# Side-chain swaps in a nanobody against a cold-shock protein

The target was a cold-shock protein from Sphingomonadaceae, possibly a single domain of it.

Target sequence: MPRGTRHELFGILLGGDPYTVLRVADGGEWRLDCPRSCRHLLGQKVRVVGTRSDFDMLDVEQIEPA

Starting nanobody, numbered sequentially along the chain: QVQLVESGGALVQPGGSLRLSCAASGFTFSGDASRWYRQAPGKEREWVAGISATGGYPSYEDSVEGRFTISRDDARNTVYLQMNSLKPEDTAVYYCTKRNWDERLLRATYYWGQGTQVTVSS

A model of the two together, with the target as the first chain:
Amino acid sequence: MPRGTRHELFGILLGGDPYTVLRVADGGEWRLDCPRSCRHLLGQKVRVVGTRSDFDMLDVEQIEPA
Amino acid sequence: QVQLVESGGALVQPGGSLRLSCAASGFTFSGDASRWYRQAPGKEREWVAGISATGGYPSYEDSVEGRFTISRDDARNTVYLQMNSLKPEDTAVYYCTKRNWDERLLRATYYWGQGTQVTVSS
Repeated sequence: MPRGTRHELFGILLGGDPYTVLRVADGGEWRLDCPRSCRHLLGQKVRVVGTRSDFDMLDVEQIEPA
Repeated sequence: QVQLVESGGALVQPGGSLRLSCAASGFTFSGDASRWYRQAPGKEREWVAGISATGGYPSYEDSVEGRFTISRDDARNTVYLQMNSLKPEDTAVYYCTKRNWDERLLRATYYWGQGTQVTVSS
């Protein structure tokens, strides 16, 4: 998929440093460029919308419990 | 008042270089993501390059990677796009944007500049 494309993803929000990680159902993982406030959703199933900025990185536009 | 002002657009020959600037007032670029978009006449606006909030990590659309470089100068509160090896298909109005993150809603809005024209003569 080209970088700069917008995606809606569902998965479990996992911790990491410097980036949190979204683990999706197909076993893939996405690093999230998401501000610190996203971390209160750690461990939860979330819906994430963002722009792909690298092979496995998403520049987050919104995140919410799913 | 939040404002973004792009500058540096010009008419250049193919193979030439330009450096675009995006100066911010009313906020700082450091600590949040910024992007460059472009729009050619009769075309949809497309993402060109971005710099991530965390770590300031640059990223590029495939057709410009290796030719364009995004950077941020925190001391000048300015984001740059260095464009090398310019081609006629790079002709467009270039816009910078800045992510404005709402910590309560966990959602972004984006501020946009007014654009700067880049024309690459064929």

Every structure and binding effect described here was predicted by computation, not measured.

## The CDRs facing target D33 and S37

The first design combined A33W in CDR1 with R99H in CDR3 and was predicted to be strongly deleterious relative to the start. Binder R99 had formed a salt bridge with target D59, hydrogen-bonded to the backbone of target D33 and V60, and rested against target P35. Binder A33 had only grazed target D33 and D59. The variant could not be placed reliably. Histidine probably lacked arginine's reach and charge, and tryptophan may have crowded the site.

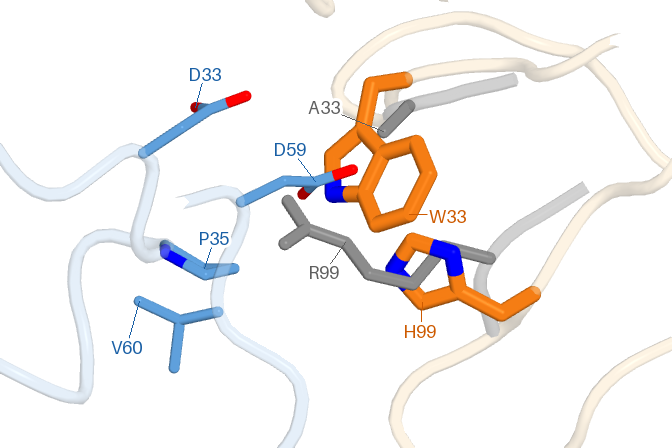
R99H and A33W laid onto the earlier pose, with old side chains gray, new ones orange, and target D33, P35, D59 and V60 blue. Here and below, any dashes link polar atoms that lie close in one sampled model; the text goes by what most predictions agree on, which may be fewer bonds.

S52T with E103D, also made from the start, was expected to help. In CDR2, serine had hardly reached target Y19 and D33, whereas threonine, with its extra methyl group, packed against D33. In CDR3, the shorter aspartate kept glutamate's hydrogen bond and packing with target S37. Either swap could have supplied the benefit, and both were carried forward in the best design so far.

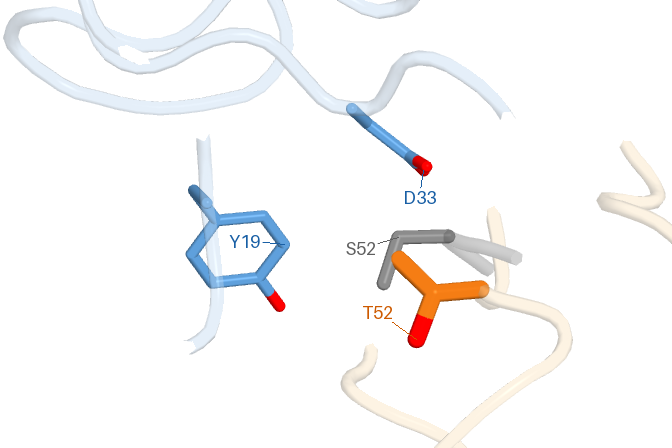
S52T beside target Y19 and D33.

Adding W101K and R107T was computed to be highly unfavorable. Binder W101 had lain against target C34, P35, C38, V60, E61 and I63 and hydrogen-bonded to target S37, while binder R107 had leaned on target Q62. No dependable pose emerged. Losing the broad indole ring seemed the likelier cause, since a slender, charged lysine can hardly cover the same surface.

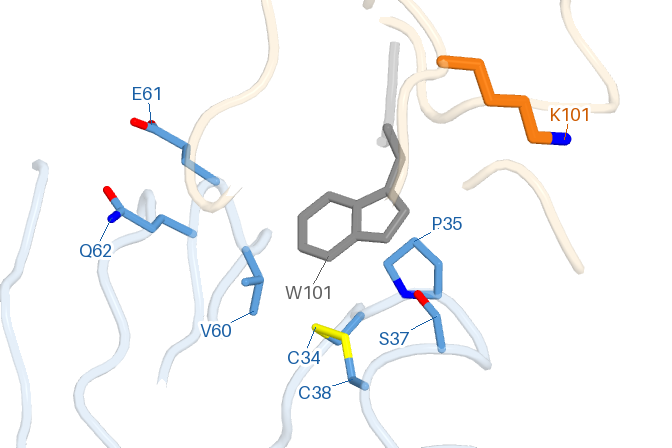
W101K laid onto the earlier pose, among target C34, P35, S37, C38, V60 and E61.

## Along the target's strands

The pair Y57H and Y110F was predicted to be beneficial, and this became the best design so far. Binder Y57 had only skimmed target Y19 and D54, but histidine made a hydrogen bond to D54. Binder F110 packed against target E61 as tyrosine had, suggesting that the hydroxyl was dispensable. The new bond offered a plausible explanation, although neither swap was tested alone.

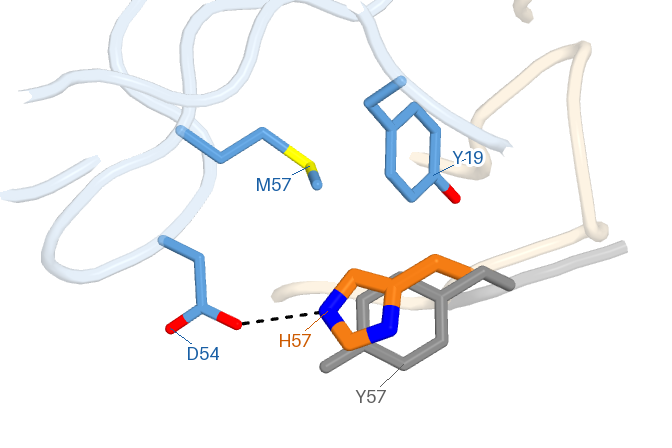
Y57H near target Y19, D54 and M57.

A design with S59R and L106G was expected to hurt binding badly. Glycine kept the backbone hydrogen bond with target I63 but gave up leucine's packing against target S37, L41 and I63. Binder R59 stayed in contact with target S53 and gained a salt bridge to target D33.

Elsewhere, framework contacts shifted, and binder R35 lost its bonds to target T51 and E61. Uncovering a hydrophobic patch, disturbing these polar links, or both may have outweighed the new charge pair.

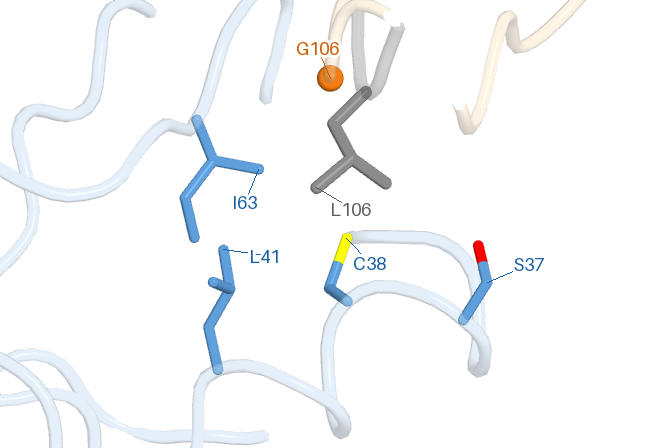
L106G with target S37, C38, L41 and I63.

Together, T52S and T54I were predicted to be neutral and were not kept. Serine surrendered the packing against target D33. Binder T54 only brushed target Y19 in the best design so far, whereas isoleucine packed against target P18, Y19 and D33 and made backbone hydrogen bonds to the last two. Binder R107 also gained a salt bridge to target E64, while binder R99 lost one to target D33 and binder W47 left target S53. Gains and losses may have cancelled.

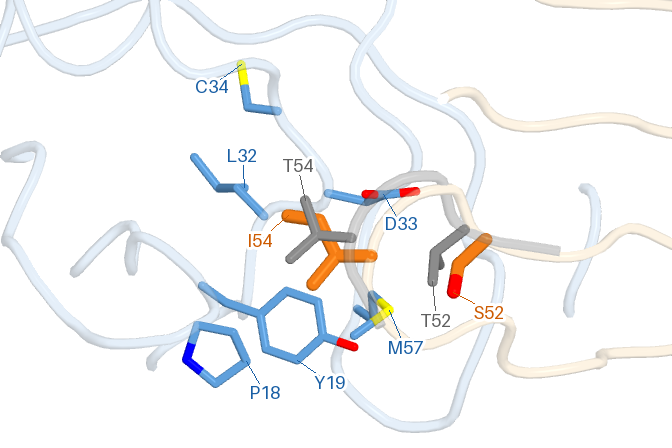
T54I and T52S near target P18, Y19, D33 and M57.

Pairing T52S with R107V instead was computed to be unfavorable. Serine again loosened the contact with target D33, this time with no new packing nearby to offset it. Valine still touched target Q62, although removing a positive charge beside an acidic target strand may also have carried a cost.

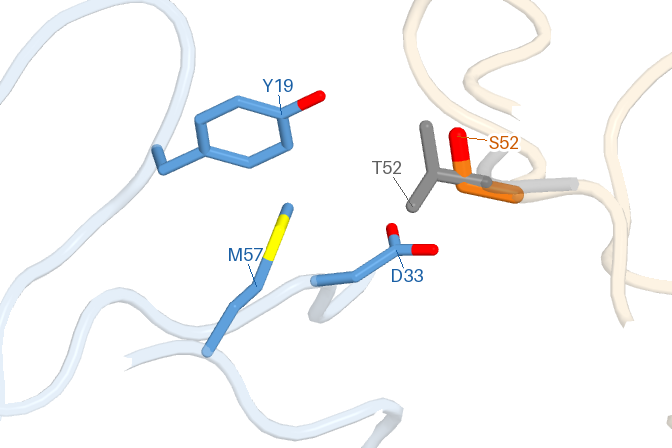
T52S with target Y19, D33 and M57.

H57M with R99N was predicted to be severely deleterious. The swaps removed the histidine that bonded to target D54 and the arginine that bridged target D33 and D59, and the complex could not be modelled with confidence. Both replacements tried for binder R99 were shorter and largely uncharged, suggesting a need for a long, positive side chain, though each came with another swap.

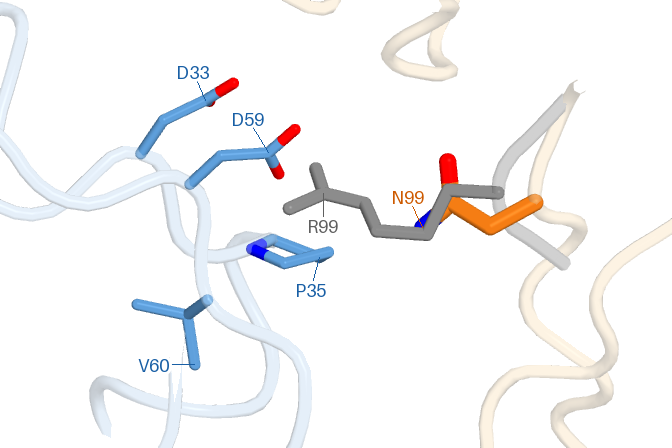
R99N laid onto the earlier pose, near target D33, P35, D59 and V60.

The next design carried S59R and R107M and was expected to hurt. Methionine preserved the packing against target Q62. Binder R59, like serine, contacted target S53, and it added salt bridges to target D33 and D59, while binder H57 gained a hydrogen bond to target Y19. However, binder R35 and R99 both lost their bridges to target D59. The new arginine apparently competed for a carboxylate that already had partners.

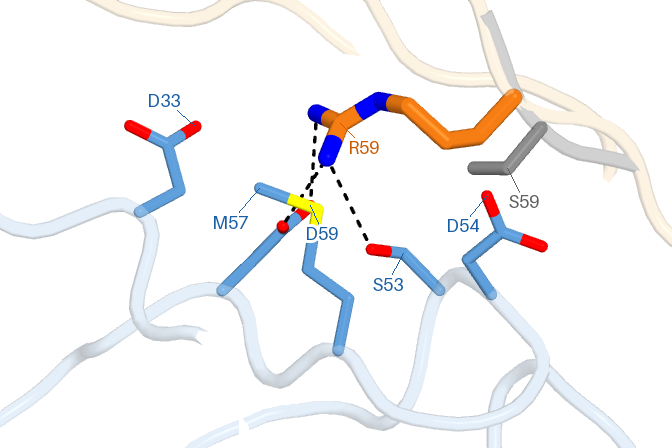
S59R among target D33, S53, D54 and D59.

## The target's helix and Y19 loop

Combining T54H with L106V was computed to be very unfavorable. Binder T54 had made only glancing contact with target Y19, whereas binder L106 had reached target S37 and L41 on the helix and I63 on a strand. No trustworthy pose was found. Valine is shorter than leucine and branches nearer the backbone, so it may have filled this patch poorly, though the larger histidine could also have interfered.

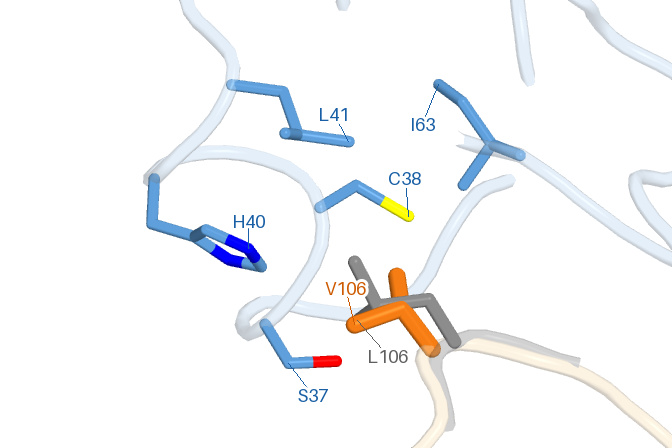
L106V facing target S37, C38, H40, L41 and I63.

T54Y plus W101M was predicted to be strongly deleterious. Tyrosine put a large ring where threonine had scarcely met target Y19, and methionine replaced the indole spanning target P35, C38 and their neighbors. The model gave no reliable placement. Taken with the earlier lysine design, this hinted that a flexible chain, even a hydrophobic one, was a poor substitute for binder W101.

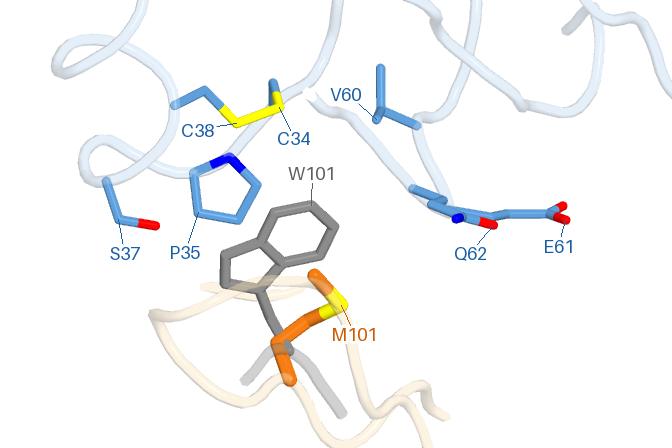
W101M laid onto the earlier pose, with target C34, P35, S37, C38, V60 and E61.

A design bearing D103N and L106V was expected to hurt greatly. Both original residues had contacted target S37, the aspartate partly through a hydrogen bond, and the variant's position on the target was uncertain. Asparagine can still form hydrogen bonds, so suspicion fell on the valine, now shared by two poor designs. A role for the lost charge could not be excluded.

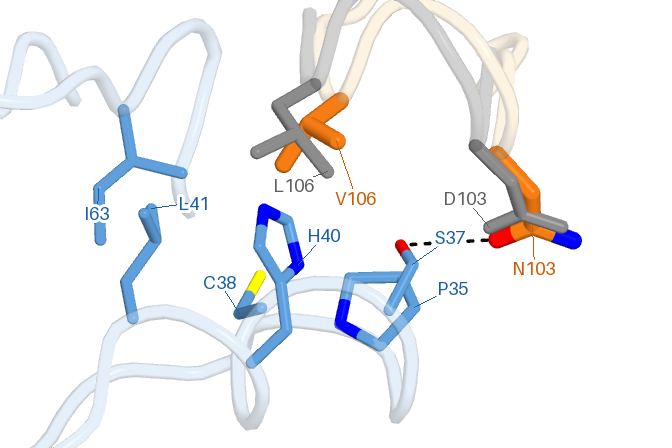
L106V and D103N near target P35, S37, L41 and I63.

## CDR1, CDR2 and their surroundings

A33S with T52S was computed to be favorable, giving a new best design so far. Where alanine had made little contact, binder S33 hydrogen-bonded to target D59. Binder S52 gave up threonine's packing and only grazed target Y19, D33 and M57, and binder W47 lost contact with target S53.

Since T52S had brought no improvement in its other pairings, the new hydroxyl at binder position 33 was the likelier contributor. A small donor could plausibly join target D59 without displacing the arginines already there.

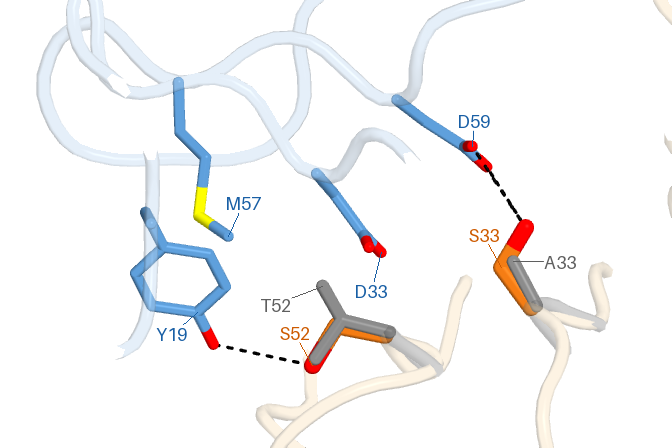
T52S and A33S beside target Y19, D33, M57 and D59.

On this new background, F29L and T54I were expected to make little difference and were set aside. Neither residue at binder position 29 held a steady target contact. Binder T54 here already packed against target P18 and made a backbone hydrogen bond to target Y19. Isoleucine added packing against target Y19 and D33 and a backbone bond to the latter, but binder R99 again lost its salt bridge to that aspartate, perhaps offsetting the gain.

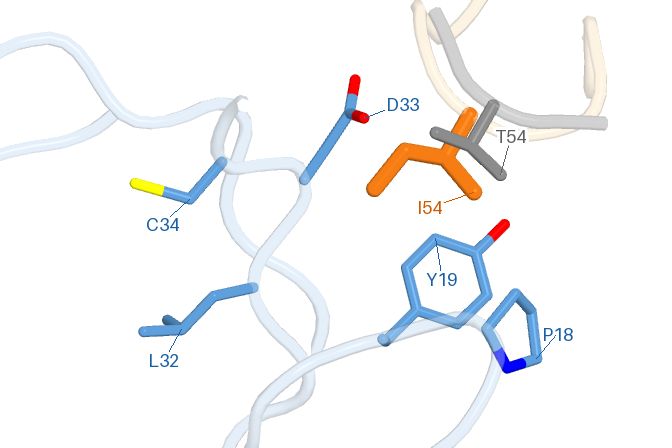
T54I among target P18, Y19, L32, D33 and C34.

Introducing two acids, R35E and L105D, was predicted to be highly deleterious. Binder R35 had hydrogen-bonded to target T51 and formed salt bridges with target D59 and E61, while binder L105 had hardly touched target I63. No convincing complex was obtained. The charge reversal probably turned attraction into repulsion beside the two target carboxylates, although the added aspartate may have contributed.

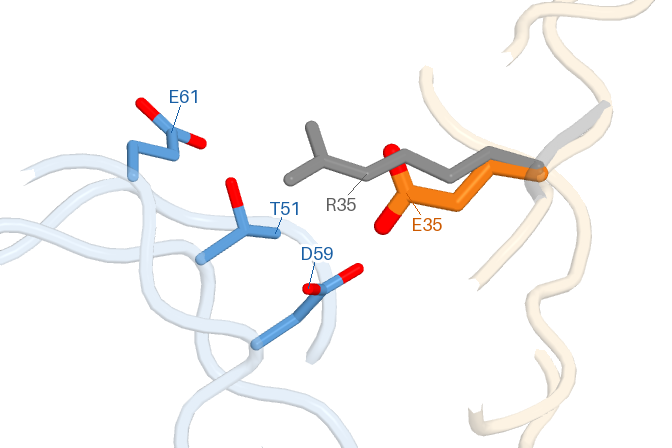
R35E laid onto the earlier pose, facing target T51, D59 and E61.

S30G and P58Q were predicted to be neutral, leaving the best design so far unchanged. Neither position engaged the target steadily before or after the swaps. Nearby, binder H57 gained packing against target M57, and binder T54 lost its contacts with target P18 and Y19, an exchange with little apparent net effect.

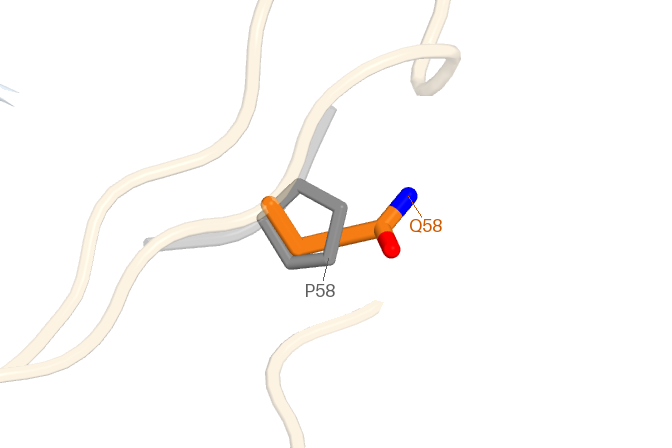
P58Q, with no target residue close enough to be drawn.

## CDR3 beside target E61 and I63

The combination of T54W and A108H was expected to hurt severely. Binder A108 had sat against target E61, joined to it by a hydrogen bond between backbones, and binder T54 had met target P18 and Y19. The variant had no well-defined pose. Both swaps added bulk, which might have pried the paired backbones apart or crowded the target loop.

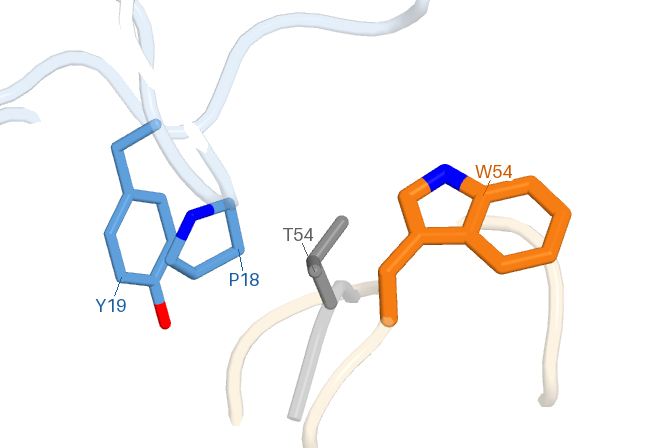
T54W laid onto the earlier pose, beside target P18 and Y19.

L106I with F110L was computed to be very unfavorable. Binder L110 still packed against target E61. Binder I106, however, touched target H40 in place of S37, L41 and I63, and lost the backbone bond to I63. The changes spread: binder Y37 and T54 gained hydrogen bonds to target G4 and D33, respectively, while binder E65 lost its salt bridge to target R3, and packing against target S53 and P35 was lost. As with valine, branching next to the backbone may have fitted poorly at binder position 106.

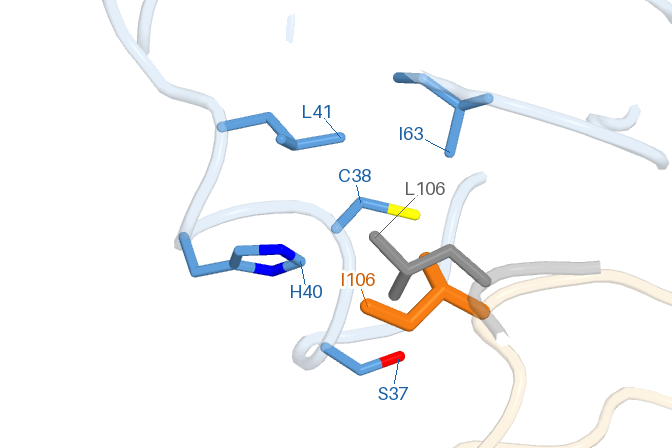
L106I with target S37, C38, H40, L41 and I63.

## The whole interface

The best design overall was the one produced by A33S and T52S. It differed from the start by A33S, Y57H, E103D and Y110F, with position 52 back at serine. Together these swaps were predicted to be strongly beneficial, and the interface was modelled with moderate confidence.

Final sequence: QVQLVESGGALVQPGGSLRLSCAASGFTFSGDSSRWYRQAPGKEREWVAGISATGGHPSYEDSVEGRFTISRDDARNTVYLQMNSLKPEDTAVYYCTKRNWDDRLLRATFYWGQGTQVTVSS

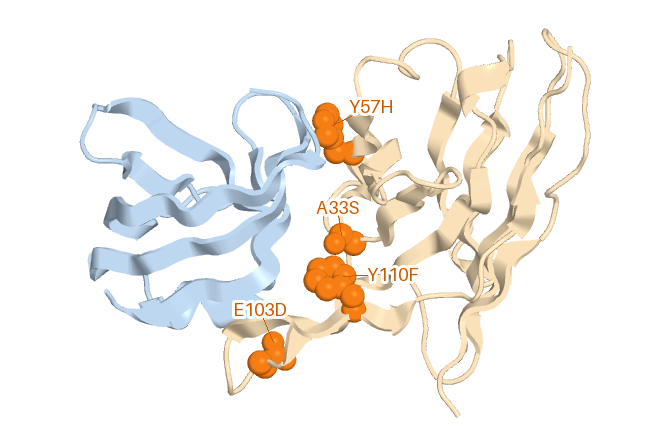
The final complex, with the target pale blue, the binder pale orange and side chains that differ from the start as orange spheres.

The predictions favored a binder that met the acidic target residues D33, D59 and E61 with arginines at binder positions 35 and 99. They also favored a broad aromatic ring at binder position 101 over target P35 and C38, and leucine in particular at 106 against target L41 and I63. Binder L106 and a small A108 paired with the target's backbone, while framework W47, Y60, D62 and E65 held target R3.

Around that core, the preferred binder had a small hydroxyl side chain at 33, histidine at 57, aspartate at 103 and phenylalanine at 110, each introduced alongside another swap, and it retained arginine at 107. Binder positions 29, 30 and 58 appeared tolerant, and 54 accepted isoleucine.

With the caution that all swaps came in pairs, the predictions argued against removing or reversing the central positive charges, replacing binder W101 with a flexible chain, shortening or rebranching binder L106, and placing rings at binder positions 54 or 108. They also disfavored an extra arginine at binder position 59, where new salt bridges came with the loss of existing ones.